# Reading the interface of a minibinder for a PF08002 family protein

The target, a PF08002 family protein from Streptococcus urinalis: MTMTKDYLLLLRGVNVGGKHPVRMATLKDDLEKLNYSKVRSYINSGNIIFSSVVEKNKIEEQLKTYFNQHYPFSIPFILLEKNELESDFRSLPVWWQNQYYRKNVLFYLQDVTKAIKLGLIEQISNNGNEKIHFGKNALFWAVLNEEDYQKSFYHKTLLTLPIYKNVTVRNEKTYQKLISMLTIKKD

The starting 66-residue binder: MKIGEDPSLTPAEKERQLKAYLKKRIKEDGLKPGDLEDEQKADFLKLLGFSPQMFPTLDKIVKELQ

The two are predicted to dock like this:
């Protein structure tokens, strides 16, 4: 029996300063033509939610083909099934609910290997100025205040390293909105 | 000619032009400054030829613009 599943698609590096344009209305229409249903998007950073009976690996292949055919630039992405996002959300430590100067979720892009994930975790864990929770599909990062942000590995180093291209970042506001749109709850 | 790589511009001039360019993108692209993710900010700096060290300055500018 084939079950309809909900998916989150996060694009990296789209709609930046008039470069790498991806019109959300066009993308929505095109995904509907691929027989994905309930296609919705949130803001121009490339946050798309949809439903499909097709298994995740096949959707991944379809999306790679679609982007390659329709855009003259590379669009790295991550595709997550709702239950994968839900698992990480429910594993969040209590401190994630506190107010911080800045909170970000660093999603691992599609095809990022375990070795790359461990390398990123190791580099961040060794710097100590930030609060971090290592989810299965993303790193959950926070910094208490502006001074700690300025000293953080995230700010000083990560954004300049090649390994940064293995993640796509969303702030807390975006993350919470996507959780809400997927009707994911703590309980 | 990328703003960040222009040797004829002082640091202050580069900051003013960065802000002006961002204002232009907000107006023309319907960009909300508060919706910019950190990876977009980093990519934006690279596009304009700025050092990653300009990230705090860009953060400040984005806050100023709403």
């Amino acid at each position: 029996m084939t079950m309809t599943k909900d998916y989150l698609l996060l694009l990296r590096g789209v709609n930046v300063g008039g470069k790498h344009p991806v019109r959300m209305a066009t993308l929505k229409d095109d995904l509907e033509k691929l027989n994905y249903s309930k296609v919705r998007s949130y803001i121009n950073s490339g946050n798309i939610i949809f439903s499909s009976v097709v298994e995740k690996n096949k959707i991944e292949e379809q999306l790679k083909t679609y982007f390659n055919q329709h855009y003259p630039f590379s669009i790295p992405f991550i595709l997550l099934e709702k239950n994968e996002l839900e698992s990480d959300f429910r594993s969040l430590p209590v401190w994630w609910q506190n107010q911080y100067y800045r909170k970000n979720v660093l999603f691992y892009l599609q095809d990022v290997t375990k070795a790359i994930k461990l390398g990123l975790i190791e580099q961040i864990s060794n710097n100590g100025n930030e609060k971090i929770h290592f989810g299965k599909n993303a790193l959950f990062w926070a910094v208490l205040n502006e001074e700690d942000y300025q000293k953080s590995f995230y700010h000083k180093t990560l954004l300049t390293l090649p390994i940064y291209k293995n993640v796509t970042v969303r702030n807390e506001k975006t993350y919470q909105k996507l959780i809400s749109m997927l009707t994911i709850k703590k309980d | 000619m990328k703003i960040g790589e222009d040797p004829s511009l002082t640091p202050a001039e580069k900051e003013r032009q960065l802000k002006a360019y961002l204002k232009k993108r907000i107006k023309e692209d319907g960009l909300k400054p508060g919706d910019l993710e950190d990876e977009q900010k980093a990519d934006f700096l690279k596009l304009l030829g700025f050092s990653p060290q300009m990230f705090p300055t860009l953060d400040k500018i984005v806050k100023e613009l709403q």

The target site combines loops (R12 to K19, I43 to S45), strands carrying R102, N104 and T168 to N171, and helices bearing Y149, L159 and Y164. The binder meets it with three helices and the loop leading into helix 2.

All structures and outcomes here come from computation, so they are predictions that no measurement has verified. Each variant edits the incumbent, the best binder so far, and is compared with it.

## The flanks of the site

Is R25W with P52I and D59E an upgrade over the starting binder?

Prediction: Yes, a large one, and this variant becomes the incumbent. In helix 1, R25 rests only on target G17, whereas W25 covers V16 too and hydrogen bonds to the N15 backbone. In helix 3, position 52 moves from target T160 to the greasier L159, while E59 keeps the salt bridge to target R102. Better nonpolar packing plausibly helps, though no edit can be credited alone.

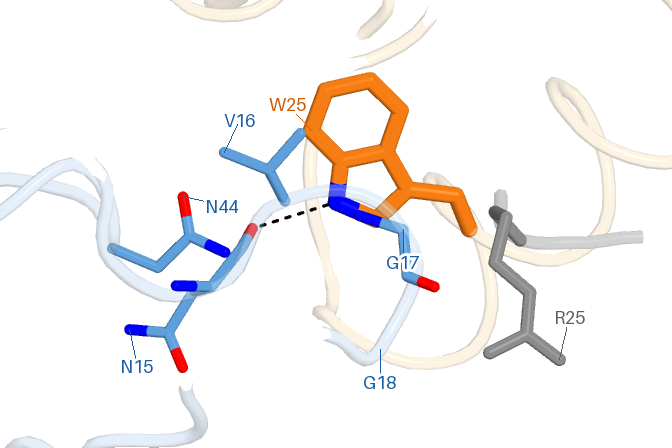
R25W beside target N15, V16 and G17, with the old side chain gray, the new one orange and target residues blue. These views use one predicted model apiece and draw its polar contacts as dashes; a bond that most other predictions lack is treated as absent in the text.

Do A42I and E59Q cost anything in binding?

Prediction: No, binding holds, and the incumbent stays. In helix 2, I42 adds target Y164 to alanine's contact with L159. Q59 trades the R102 salt bridge for a hydrogen bond to target Y149. The changes may offset each other, or each may matter little.

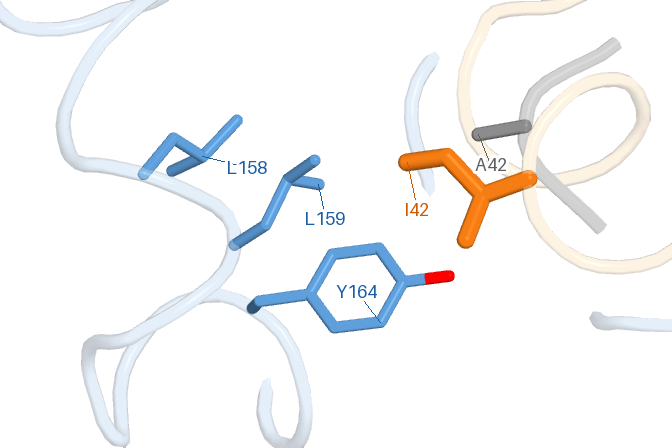
A42I near target L158, L159 and Y164.

Are A42F, L47A and F55I a good or bad idea for binding?

Prediction: Neither; binding stays about level, and the incumbent remains. F42 reaches target Y154 and Y164 as well as L159. Meanwhile A47 gives up leucine's packing on target G17 and K19, and I55 leaves target H155 and only grazes Y149. Added bulk at 42 may compensate for the trimming elsewhere.

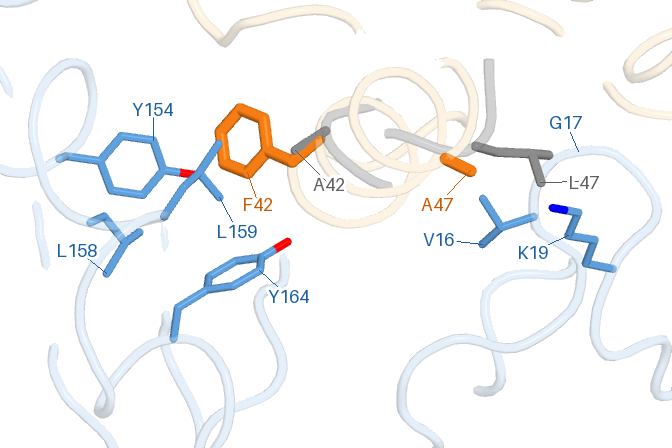
A42F and L47A with target G17, K19, Y154, L159 and Y164.

## The loop and helix 2

Were the binder to carry D29T and E39W, how would it fare?

Prediction: Far worse than the incumbent, with no reliable placement on the target. Binder D29 hydrogen bonds to target N44. Binder E39 forms a salt bridge with target R12 and hydrogen bonds to T168 and the V169 backbone. Tryptophan cannot reproduce that carboxylate network, making it the likelier cause.

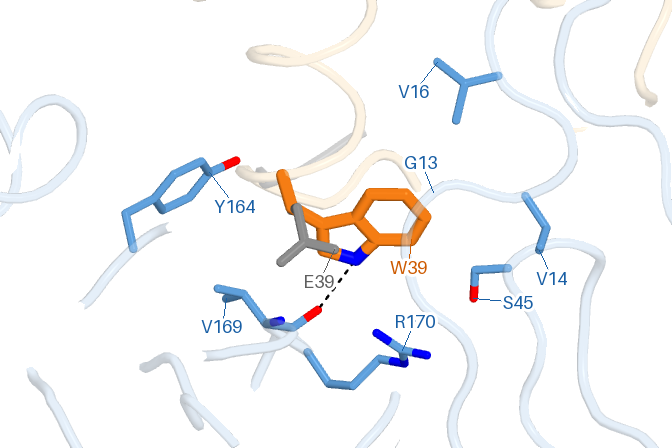
E39W among target V14, S45, Y164, V169 and R170.

Do E39K and D43E make the binder stickier?

Prediction: No, far less sticky, and the model cannot settle on a bound arrangement. In the incumbent, E39 and D43 both pair with target R12. Lysine would bring a positive charge to that arginine, probably a harsher change than lengthening the acid at 43.

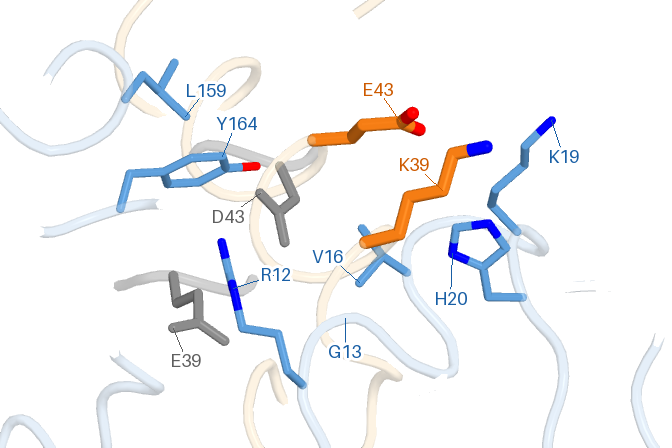
E39K and D43E, laid onto the incumbent's pose, near target R12, V16 and Y164.

What do D35P and E37D do to affinity?

Prediction: They reduce it sharply, leaving no dependable pose. In the binder's loop, D35 lies against target I43 and pairs with K173, while E37 hydrogen bonds to target N171 and T174. Proline removes a charge and constrains the backbone, and aspartate may be too short to reach glutamate's partners.

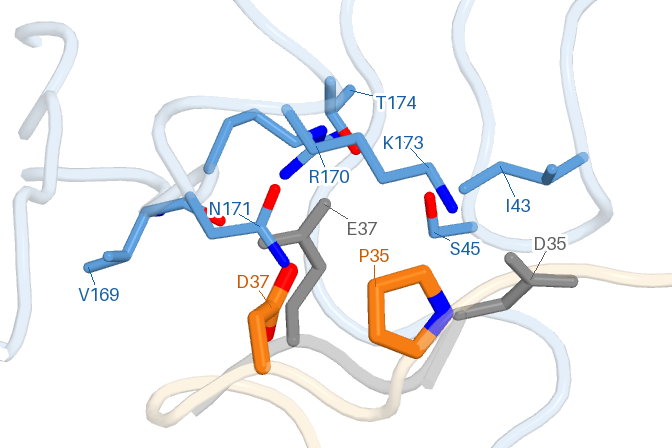
D35P and E37D near target I43, N171, K173 and T174.

Is L36V with D38S and F44V an upgrade?

Prediction: No, a downgrade. Binder D38 has a salt bridge to target R102 and hydrogen bonds to N104 and Y154; serine keeps only faint contact with this area. V44 loosens the packing on target G17, and position 36 hardly meets the target either way. The lost acid is a reasonable suspect, though it is not tested alone.

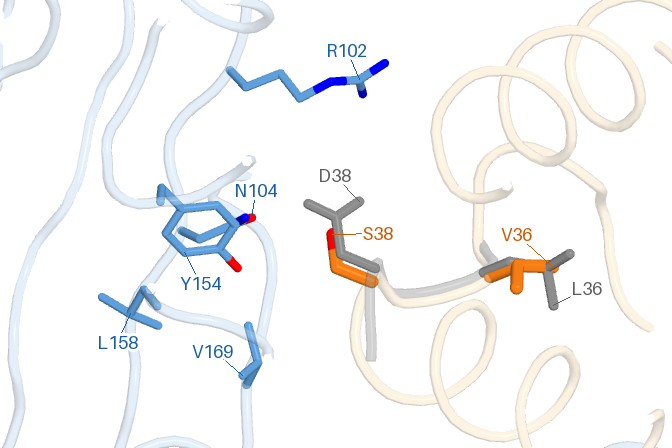
D38S and L36V with target R102, N104 and Y154.

Do E37D and D38L cost anything in binding?

Prediction: Yes, a great deal. The binder shifts: D37 leaves target N171 and T174 for N104 and Y154, the former partners of D38, and L38 settles against target Y154, H155 and L159. Binder D35 also loses target I43 and K173. The new hydrophobic contacts apparently cannot repay the disrupted polar network.

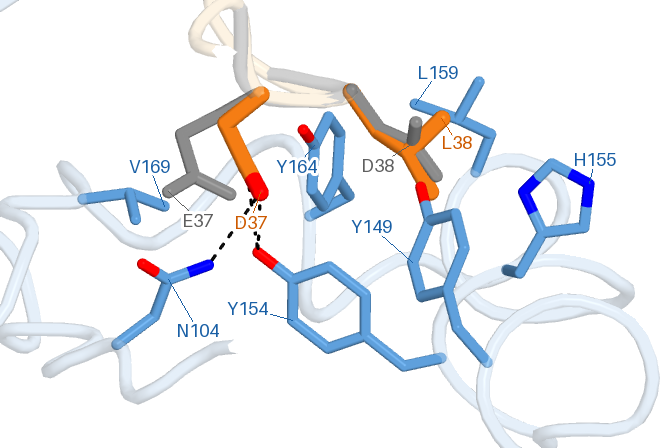
E37D and D38L near target N104, Y154, H155 and L159, with the old binder laid onto the new pose.

## Helix 3 and the loop

Are P56I and E59D a good or bad idea for binding?

Prediction: A good idea; affinity rises, and this variant becomes the incumbent. P56 merely brushes target Q150, but I56 packs against target E146 and Y149, and binder F55 now rests on Y149 too. D59 restores the starting residue and keeps the R102 salt bridge. Isoleucine seems the likelier contributor, through added packing and perhaps a steadier helix.

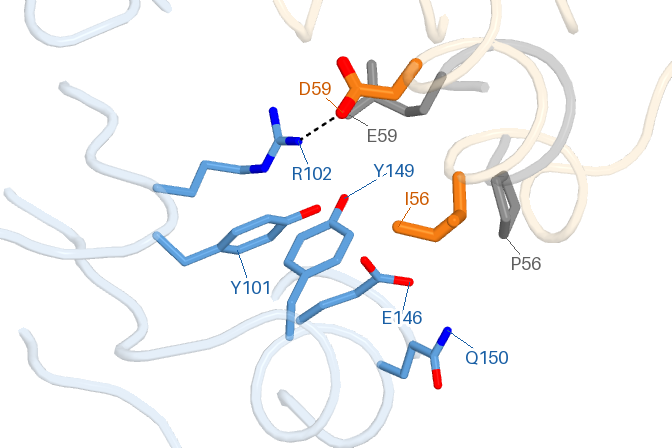
P56I and E59D with target R102, E146, Y149 and Q150.

How would a binder carrying E37Y, D38N and D59V fare?

Prediction: Far worse than the incumbent, with no convincing bound structure. Binder D38 and D59 both pair with target R102, and neither replacement is charged. Tyrosine also displaces the glutamate that bonds to target N171 and T174. Losing these acids together probably leaves a basic surface poorly matched.

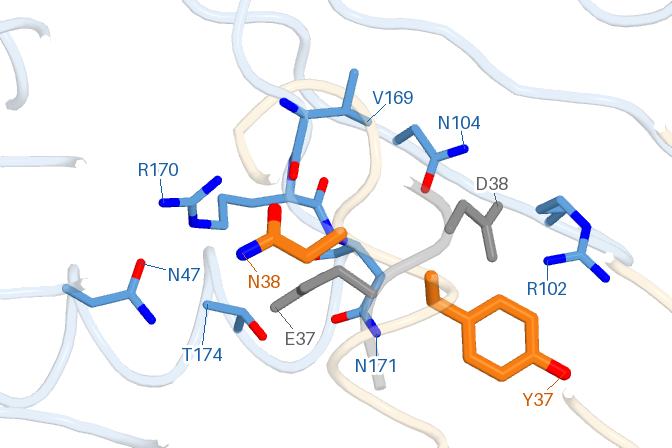
E37Y and D38N, laid onto the incumbent's pose, near target R102, N104, N171 and T174.

Do D29L, E37W and D59E make the binder stickier?

Prediction: No, much less sticky. W37 spreads across target I43, S45 and V169 to N171 and bonds to the V169 backbone, but loses glutamate's hydrogen bonds to N171 and T174. L29 gains packing on target N44, and E59 still pairs with R102. At 37, broad contact seems a poor substitute for specific polar bonds.

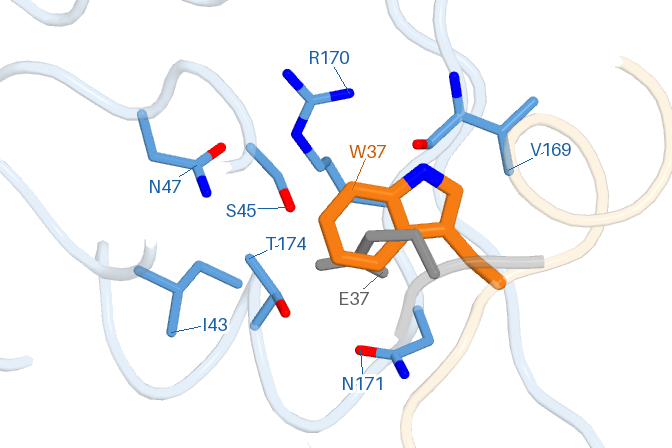
E37W among target I43, S45, V169, R170, N171 and T174.

## From helix 1 through helix 2

What do D29E and K46E do to affinity?

Prediction: They leave it about the same, so the incumbent stands. E29 hydrogen bonds to target N44, which D29 only skims in this incumbent. Binder position 46 has no lasting target contact with either charge, which may explain why the reversal is tolerated.

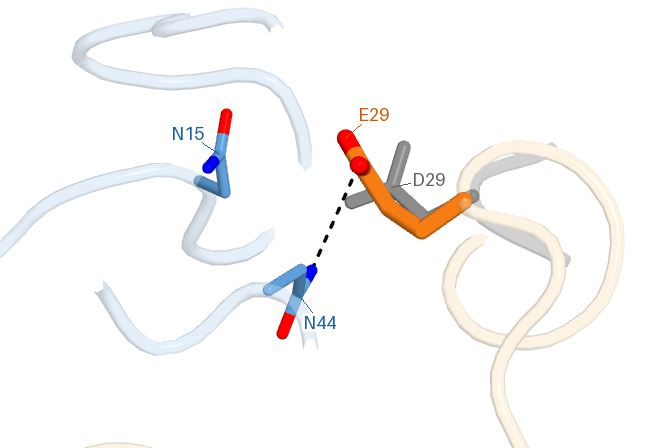
D29E beside target N15 and N44.

Is L36M with E37R and I52Y an upgrade?

Prediction: No, a large downgrade. R37 loses the hydrogen bonds to target N171 and T174 and sits close to the like-charged R170. M36 remains marginal, and Y52 adds target H155 to its L159 contact. The charge reversal is the most plausible cause.

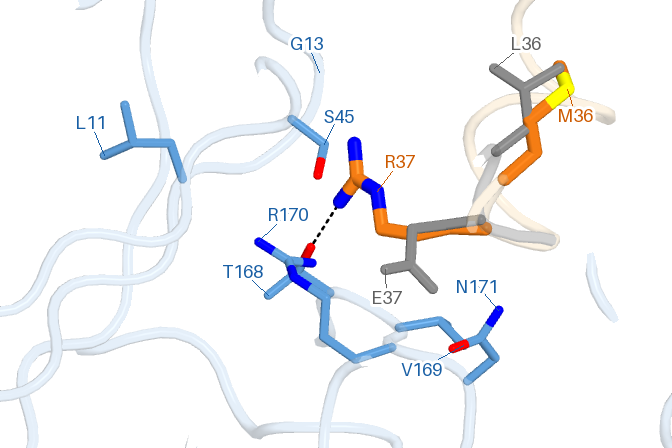
E37R and L36M near target S45, V169, R170 and N171.

Do D35M and D38Y cost anything in binding?

Prediction: Yes, the loss is large. M35 still rests on target I43 but cannot pair with K173. Y38 packs on target N104 and Y154 and hydrogen bonds to Y149, yet gives up the R102 salt bridge. Charge pairing appears to be worth more here than bulk.

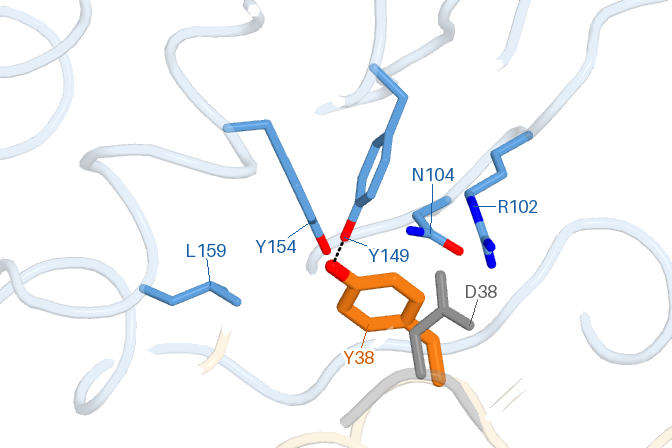
D38Y with target R102, N104, Y149 and Y154.

Are D29E, D35E and E37K a good or bad idea for binding?

Prediction: A bad idea; binding falls steeply and no trustworthy pose emerges. D29E was tolerated earlier, and D35E keeps the charge that pairs with target K173. That points toward K37, which would replace the acid bonded to target N171 and T174 with a positive charge near R170.

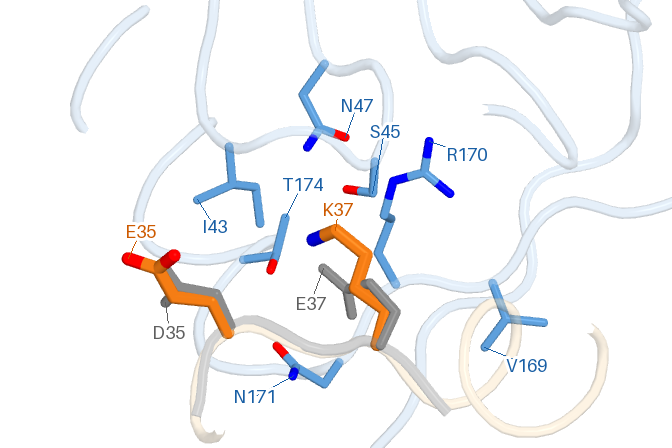
E37K and D35E, laid onto the incumbent's pose, near target I43, R170, N171 and T174.

Were the binder to carry E39Q, D43L and K46N, how would it fare?

Prediction: Far worse than the incumbent, with its placement unresolved. Position 46 has no stable contact to lose, but the other edits neutralize both acids paired with target R12. Glutamine keeps glutamate's size and can hydrogen bond, which suggests that charge matters here, although D43L may share the responsibility.

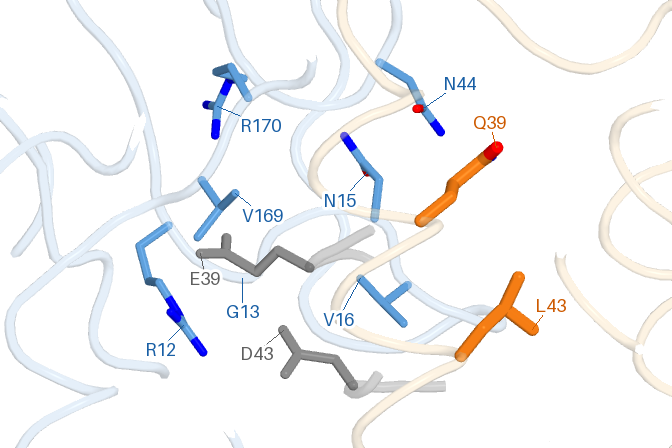
E39Q and D43L, laid onto the incumbent's pose, near target R12, V16, V169 and R170.

## What this target wants

The best design overall carries R25W, P52I and P56I, and is predicted to bind far better than the start, with a confidently modelled interface.

Its sequence: MKIGEDPSLTPAEKERQLKAYLKKWIKEDGLKPGDLEDEQKADFLKLLGFSIQMFITLDKIVKELQ

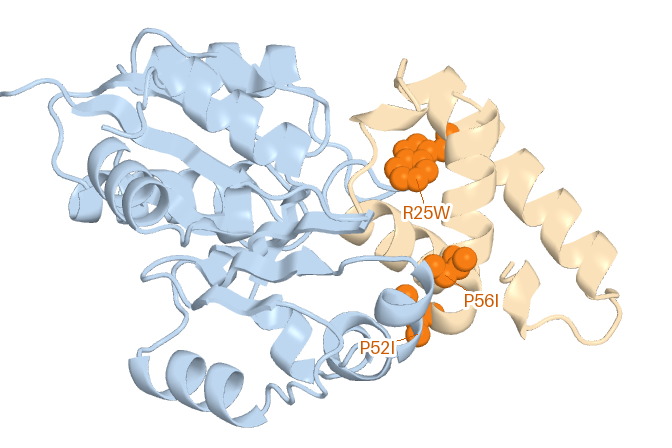
The final complex, with the target pale blue, the binder pale orange and side chains that differ from the start as orange spheres.

The predictions favor an acidic center. On the binder, that means glutamate at 37 for target N171 and T174, aspartate at 38 for R102 and N104, and glutamate at 39 for R12, T168 and the V169 backbone. Every variant altering one of these fares worse, although always alongside other edits. Binder D35 and D43, paired with target K173 and R12, also look worth keeping.

On the flanks, the predictions favor hydrophobic side chains: tryptophan at 25 over target V16 and G17, isoleucine at 52 against L159, and isoleucine at 56 against E146 and Y149. Binder positions 29, 42, 46, 47, 55 and 59 appear more forgiving in the combinations tried.

They argue against shortening, neutralizing or reversing the charge of the central acids, and against replacing them with bulky residues, even where those add contact with the target.